The target is a bacterial ultraviolet N-glycosylase/AP lyase.

Target sequence: MRGLYELYNTLLTAYGQRNWWPAETPFEMMAGAILTQNTTWTNVEKALTNLGDRLSPAFIAGVQTEELAQLIRSSGYYNQKALKLKALTQWYEKYEYNIKIAAAGDGEALRAELLAVKGIGRETADSILLYALNKPFFVVDTYTKRLLHRLGYDLPATYDGLRLQLEAHLPQDVYLYGEFHGLIVEHAKRHCKKQPACAGCPVAGCCRQRM

Starting binder: RALSSFGYEQAVSRRVLRLFSPFPPAEFEEILRQVRENPGQGERPSKFRLTSEQLRRVAANHQRRTGEPIDLDEEELNARLVRLLESYVRFADE

Predicted structure:
Amino acid sequence: MRGLYELYNTLLTAYGQRNWWPAETPFEMMAGAILTQNTTWTNVEKALTNLGDRLSPAFIAGVQTEELAQLIRSSGYYNQKALKLKALTQWYEKYEYNIKIAAAGDGEALRAELLAVKGIGRETADSILLYALNKPFFVVDTYTKRLLHRLGYDLPATYDGLRLQLEAHLPQDVYLYGEFHGLIVEHAKRHCKKQPACAGCPVAGCCRQRM
Amino acid sequence: RALSSFGYEQAVSRRVLRLFSPFPPAEFEEILRQVRENPGQGERPSKFRLTSEQLRRVAANHQRRTGEPIDLDEEELNARLVRLLESYVRFADE
Repeated sequence: MRGLYELYNTLLTAYGQRNWWPAETPFEMMAGAILTQNTTWTNVEKALTNLGDRLSPAFIAGVQTEELAQLIRSSGYYNQKALKLKALTQWYEKYEYNIKIAAAGDGEALRAELLAVKGIGRETADSILLYALNKPFFVVDTYTKRLLHRLGYDLPATYDGLRLQLEAHLPQDVYLYGEFHGLIVEHAKRHCKKQPACAGCPVAGCCRQRM
Repeated sequence: RALSSFGYEQAVSRRVLRLFSPFPPAEFEEILRQVRENPGQGERPSKFRLTSEQLRRVAANHQRRTGEPIDLDEEELNARLVRLLESYVRFADE
């Protein structure tokens, strides 16, 4: 995947540094990753507001599953999500609910553990690794696939195939991965939408417009 | 399913709403209006600046909620908050 670092710098120049992962705690980031599955941001926000200060490992571990499901009802799929939150919290208990203890572990070993948690797929696991555990795993989302395809890259068929190619063509840098992920989302919101807005697109000079 | 693009947008929105939770709705709406009217360009952030009192309120609220201070000077905190607010208004308008 030639030119990925140049793509990163082009987006950075066009949109500016993001510099801010918007979660107050590592557990909030991880729980939010589950709650956002198959729903809208408004519905997740209602669930998080309803949880309030109860969004903690101790509360999630101790609350009855049925009660938890009602607290997050607005996020949809709330029975399954309640079970997923419980399973995530059981994984986190192995590290004493302490992100510094968990982050001392090996990234590939942590990834294998996270993928074994029921309901945690590859994108969610890599988001937790990158944003909560400071491990250099590139988060591949729909916006990333759309942008790279439209630019003219030949994408691997699998999530991990694409992730590994991205990682192989970028510096192994947690900060860069987080910035690039945020810049890709900004670009998707300003230009590379479902219905593309190519006028003034900062990457037009290298884009094959493969729609 | 893994974290979707909705997850990123939602995280930004949640962060803004929690940081500004102690703000009266009218004051927060005025902040959003100012951000919308003063868009940043490229690496240059918006010309809009939060007041020192507003910045202290955000920092105090963050420390109260998390137990950790925001370890940024006023200039850096303003720049990061305004950038975050720009993303918030853009994502909300979509």

All structures and outcomes here are computed rather than measured, with each swap's effect inferred from a model's assessment of the interface.

## Mutant 1: F91M

Relative to the starting design, F91M makes a far poorer predicted binder. The binder's F91, on helix 4, rests against target V185, E186 and K189. With methionine the model cannot place the binder reliably, so we can only infer that the ring matters.

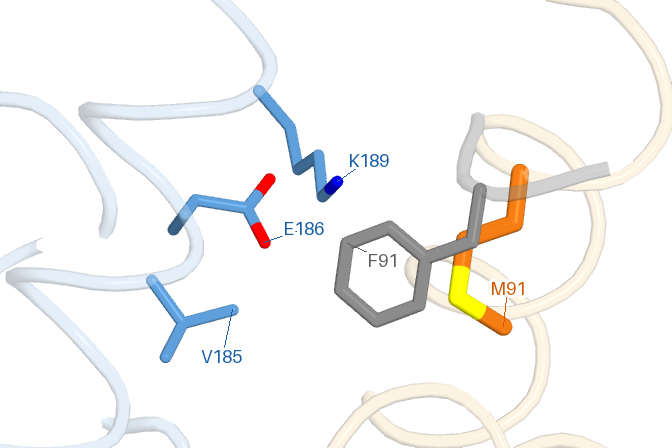
F91M, with the old side chain gray, the new one orange, and target V185, E186 and K189 blue. These views use one predicted model apiece and draw its polar contacts as dashes; the discussion ignores those that don't recur across predictions.

## Mutant 2: Q10Y, S13F, R80Q

With Q10Y, S13F and R80Q, the modelled interaction is reinforced. On binder helix 1, Y10 keeps glutamine's contacts with target T36 and W41, adds M29, G32 and L48, and hydrogen-bonds to the E28 backbone. Binder F13 meets target W41, as serine did, while position 80 trades target N19 for a hydrogen bond to W21. Better filling of a largely nonpolar pocket is plausible, though no swap is isolated. This becomes the parent, the design that receives further swaps.

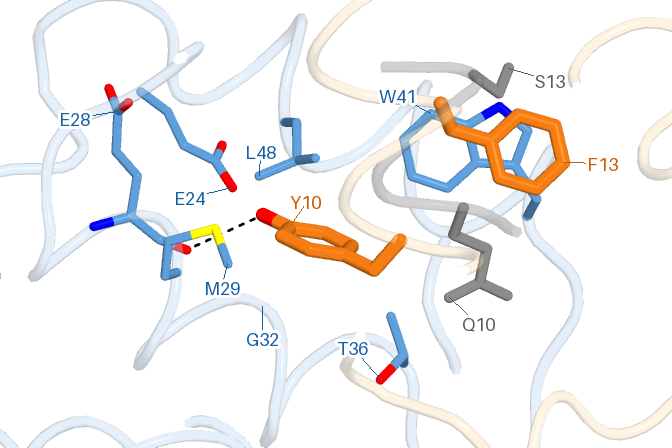
Q10Y and S13F with target E28, M29, G32, T36, W41 and L48.

## Mutant 3: E94Q

E94Q is predicted to make the binder hold its target about as well as before. The binder's last residue gives up a salt bridge to target K189, suggesting that this terminal charge pair is dispensable. The parent stays.

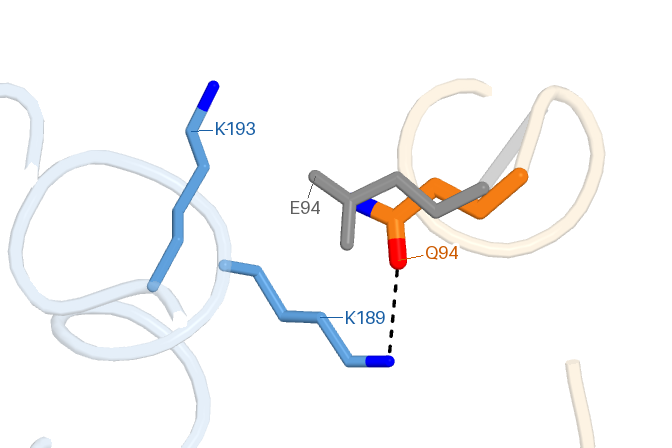
E94Q with target K189 and K193.

## Mutant 4: A2R

The computed outcome for A2R, against the parent, is a wash. In the binder's opening loop, alanine only grazes target T39, whereas arginine lies along N38 and T39 and hydrogen-bonds to the N38 backbone. Binder Y10 meanwhile loses its hydrogen bond, perhaps cancelling any benefit. The swap is not kept.

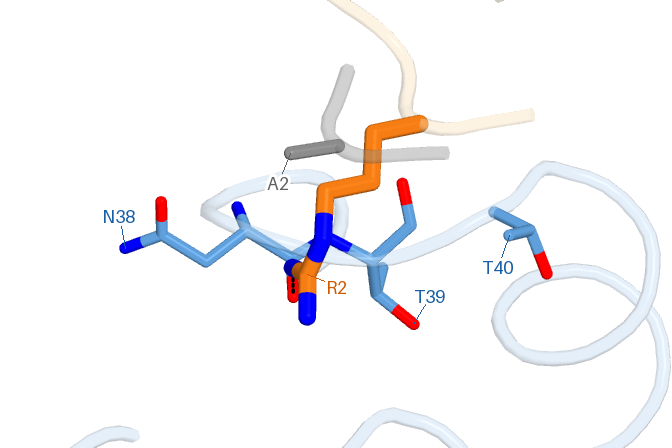
A2R with target N38, T39 and T40.

## Mutant 5: F6Y, F13S, E94Q

Compared with the parent, F6Y, F13S and E94Q give a poorer predicted binder. Binder F6 nestles among target M29, G32, A33 and S127; tyrosine sits instead by T36, T39 and T40, possibly because its hydroxyl fits the original site badly. Binder S13 still touches target W41. E94Q alone is neutral, so suspicion falls on the other two. All are dropped.

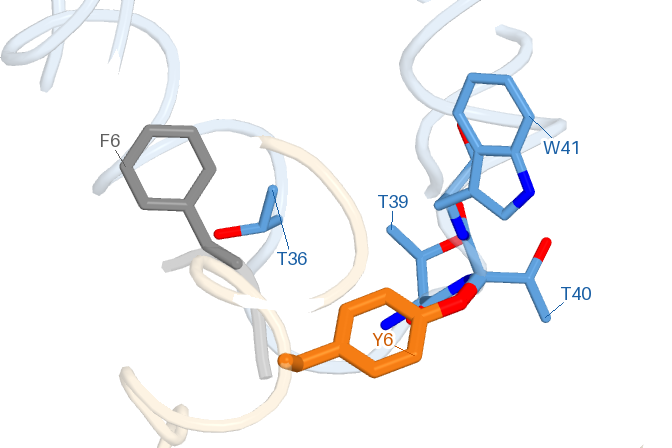
F6Y with target T36, T39, T40 and W41, the old binder overlaid on the new pose.

## Mutant 6: F13N

F13N leaves the modelled interaction essentially undisturbed. Asparagine contacts target W41 as phenylalanine does, so binder position 13 seems not to need a ring. The parent is unchanged.

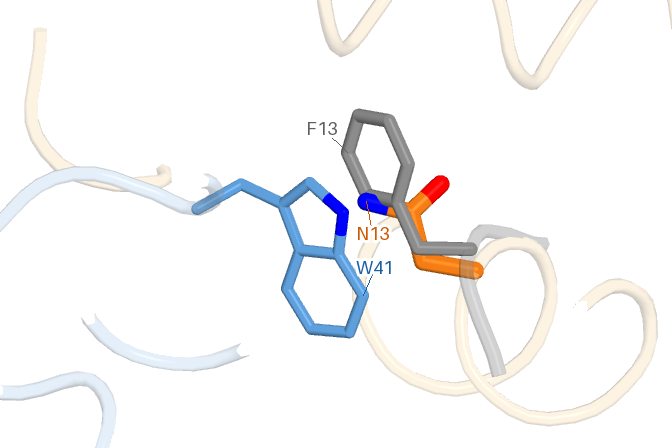
F13N beside target W41.

## Mutant 7: G7P, F13R, L17K

With G7P, F13R and L17K, the design is expected to bind much as the parent does. On binder helix 1, P7 settles against target S127, Y131 and H181, which glycine hardly reaches. Binder R13 stays on target W41, and binder K17 pairs with target E45. The extra contacts bring no evident benefit, and the swaps are set aside.

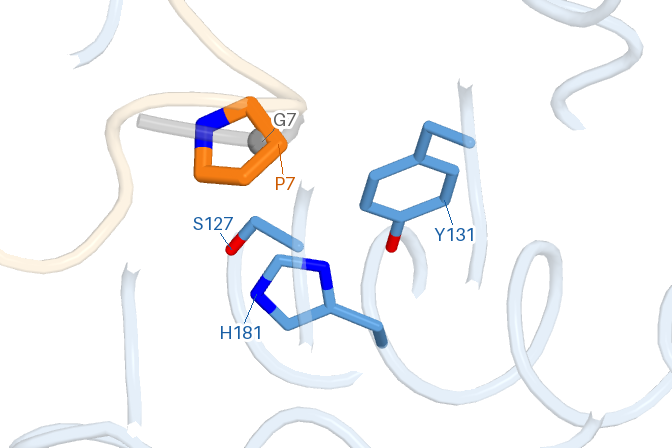
G7P with target S127, Y131 and H181.

## Mutant 8: S4H, Y8M, H62F

Against the parent, the predicted result of S4H, Y8M and H62F is a loss. Binder Y8 hydrogen-bonds to target R18 and E186; methionine keeps contact with W20, G182 and V185 but makes neither bond. Binder H4 picks up target Y143, and binder F62 finds no steady partner. The missing hydroxyl is a likely but unproven cause. None is kept.

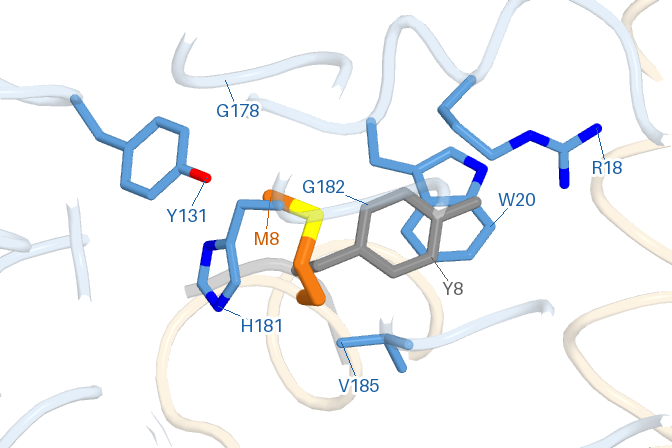
Y8M with target R18, W20, Y131, H181, G182 and V185.

## Mutant 9: F6Y, Y10Q, F13S

F6Y, Y10Q and F13S make a poorer binder than the parent in the model. Binder Q10 retains target G32 and T36 but loses E28, M29, W41 and L48. Binder Y6 shifts to hydrogen-bond with target T124, and binder S13 remains on target W41. The emptier pocket around position 10 may be responsible, though the swaps cannot be separated. The parent stands.

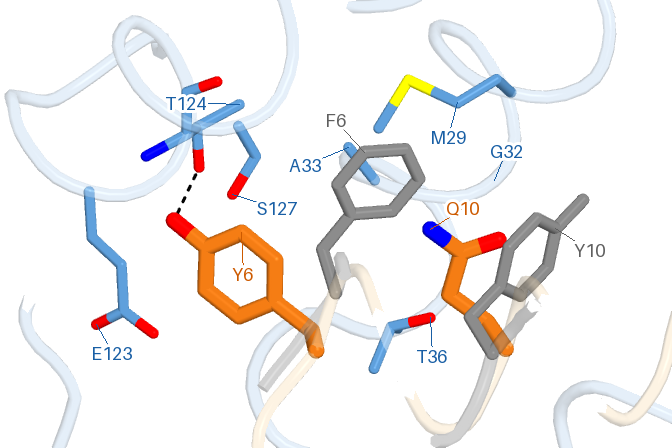
Y10Q and F6Y with target M29, G32, T36, E123 and T124.

## Mutant 10: A2R, F6T, Y10F

Through A2R, F6T and Y10F together, the predicted interaction is reinforced. Binder R2 engages target N38 and T39, while binder T6 exchanges the ring's nonpolar contacts for hydrogen bonds to target S127. Binder F10 occupies tyrosine's pocket without bonding to target E28, suggesting that the ring suffices. A2R alone was neutral, but the credit cannot be divided further. This is the new parent.

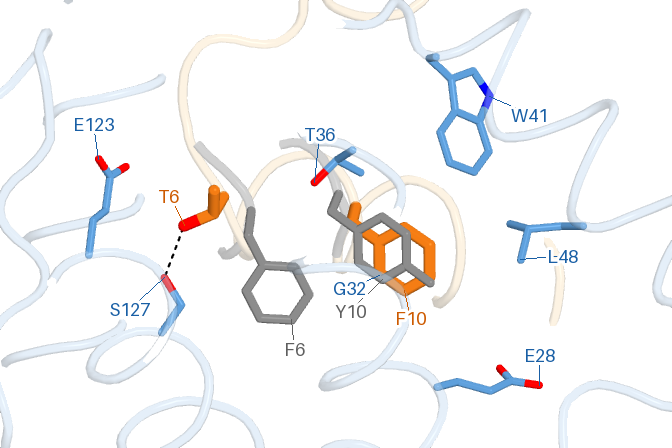
Y10F and F6T with target E28, G32, T36, W41, L48 and S127.

## Mutant 11: R1V, L17F, L19P

R1V, L17F and L19P are predicted to make the design bind far worse. In the parent, R1 lies near target K189, while L17 and L19 touch target W41 and W21 respectively. The mutant has no trustworthy placement, so contacts cannot explain the result. Proline may disrupt binder helix 1, since it lacks a backbone hydrogen-bond donor. The swaps are discarded.

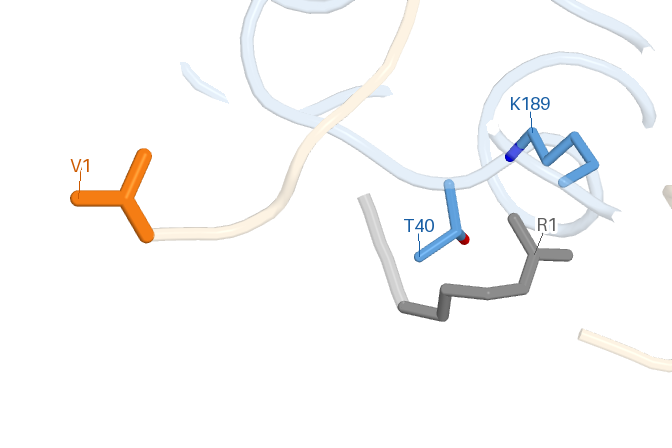
R1V with target T40 and K189, the mutant overlaid on the parent's pose.

## Mutant 12: E9D, Q80V, E94Y

For E9D, Q80V and E94Y, the computed outcome is a loss against the parent. Binder D9 keeps the salt bridge to target K189 but leaves V185. Binder Y94 touches target K189 without glutamate's charge pairing, and binder V80 meets target W20. Any of these could contribute, and none is carried forward.

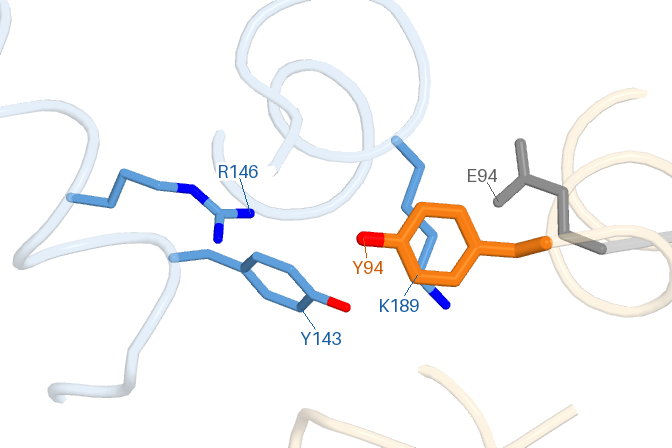
E94Y with target Y143, R146 and K189.

## Mutant 13: E9D

E9D alone makes a far poorer predicted binder than the parent. Again the bridge to target K189 survives and the V185 contact goes; binder Y8 also stops leaning on target E186. Charge is apparently not enough, and glutamate's extra methylene probably supplies the reach to serve both K189 and V185. E9 stays.

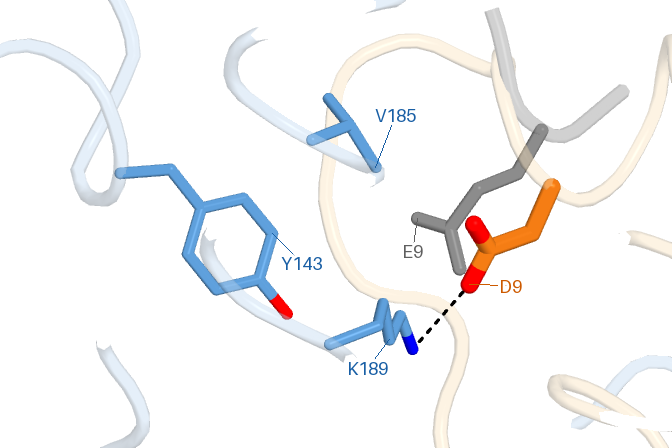
E9D with target Y143, V185 and K189.

## Mutant 14: Y8L

Due to Y8L, the modelled interaction is severely undermined. Tyrosine spans target R18, G182, V185 and E186, hydrogen-bonding to the last. Leucine lies instead against target W20, Y131 and H181. As with methionine, a merely greasy side chain seems unable to replace a ring with a polar tip. Y8 is retained.

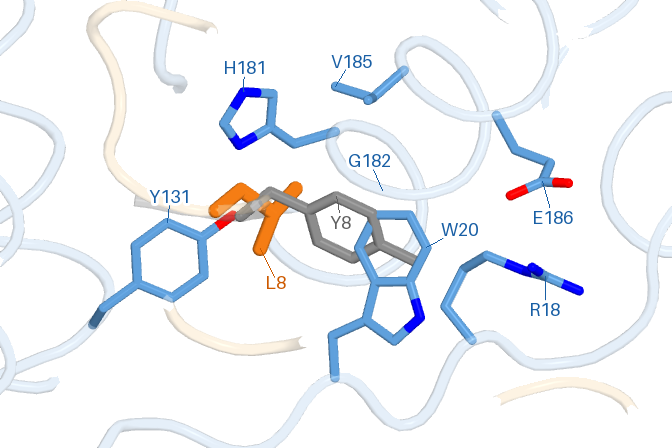
Y8L with target R18, W20, Y131, H181, V185 and E186.

## Mutant 15: F10N

F10N is expected to make the design bind worse. Asparagine hydrogen-bonds to target T36 but gives up E28, M29, G32, W41 and L48. This echoes glutamine here and suggests that a polar contact cannot repay the lost burial. The parent keeps F10.

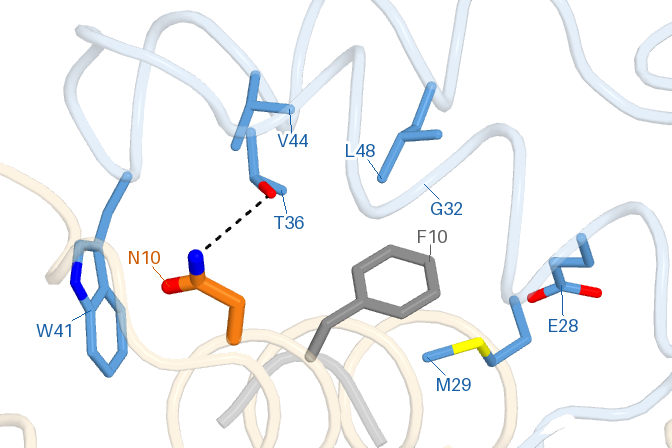
F10N with target E28, M29, G32, T36, W41 and L48.

## Mutant 16: R2P, S4L, Y8W

Set against the parent, R2P, S4L and Y8W come out as a predicted loss. Binder P2 loses the hydrogen bond to target N38, binder L4 moves from target Y143 to T36, T40 and W41, and binder L3 loses its backbone pairing with target T39. Binder W8 covers much of tyrosine's site but misses target E186. Either the loop or the ring could be responsible, and all three swaps are dropped.

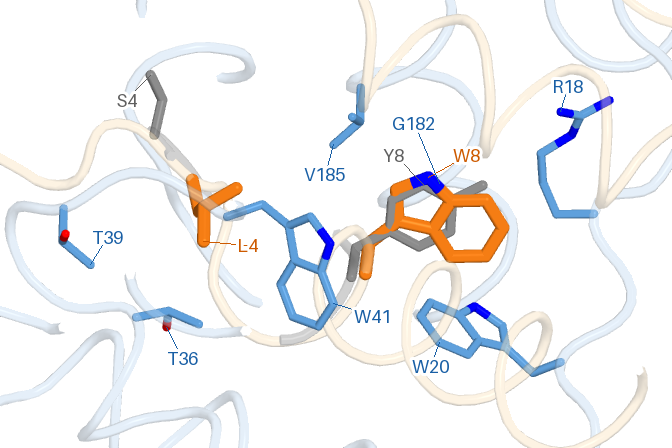
Y8W and S4L with target R18, W20, T36, W41 and V185.

## Mutant 17: S5I

Relative to the parent, S5I makes a better predicted binder. Serine hydrogen-bonds to target D141 and H181 and touches Y143. Isoleucine instead lies against target T36, T40 and W41, its backbone bonding to T36, while binder S4 gains target Q37 and N38. The loop appears to rearrange, with I5 taking over the patch that binder L3 vacates. This becomes the parent.

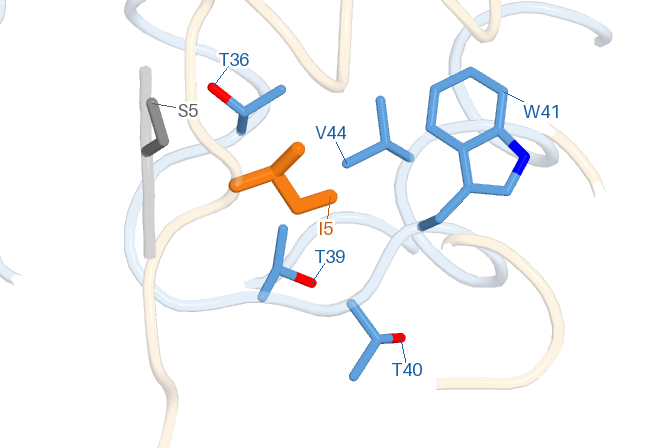
S5I with target T36, T40 and W41, the old binder overlaid on the new pose.

## Mutant 18: L3F, F13M, R18A

After L3F, F13M and R18A, the computed interaction is about as strong as before. Binder F3 adds a backbone bond to target N38, and binder M13 extends beyond target W41 to V44, E45 and L48. Binder A18 loses arginine's salt bridges to target E24 and E28. Gains and losses may cancel, and the parent stays.

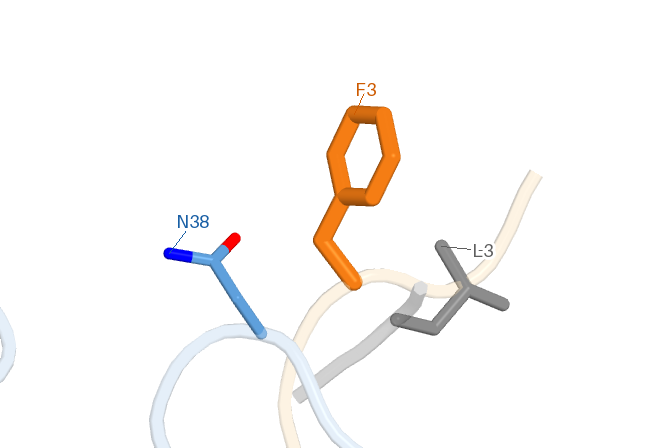
L3F beside target N38.

## What the target wants

The best design is mutant 17, predicted to bind far better than the start. It carries A2R, S5I, F6T, Q10F, S13F and R80Q.

Final binder: RRLSITGYEFAVFRRVLRLFSPFPPAEFEEILRQVRENPGQGERPSKFRLTSEQLRRVAANHQRRTGEPIDLDEEELNAQLVRLLESYVRFADE

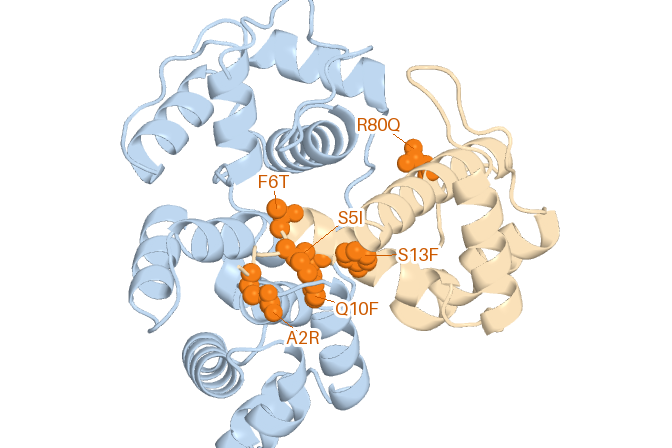
The final complex, with the target pale blue, the binder pale orange and side chains that differ from the start as orange spheres.

The predictions favor an interface built around binder positions 8 to 10. Position 8 wants tyrosine, lying over target G182 and V185 and bonding to R18 and E186. Position 9 wants glutamate, long enough to touch target V185 while pairing with K189. Position 10 wants an aromatic ring among target M29, G32, T36, W41 and L48. On binder helix 4, they favor keeping F91 against target E186 and K189.

In the binder's opening loop, they favor isoleucine at 5, against target T36, T40 and W41, with backbone hydrogen bonds alongside. Binder T6 and R2 belong to an improved combination but have no demonstrated benefit alone. Binder positions 13 and 94 look tolerant.

The predictions disfavor shortening binder E9 or replacing the rings at 8, 10 and 91 with nonaromatic side chains. Tyrosine at 6, tryptophan at 8 and proline at 19 are also suspect, though each appears only alongside other swaps.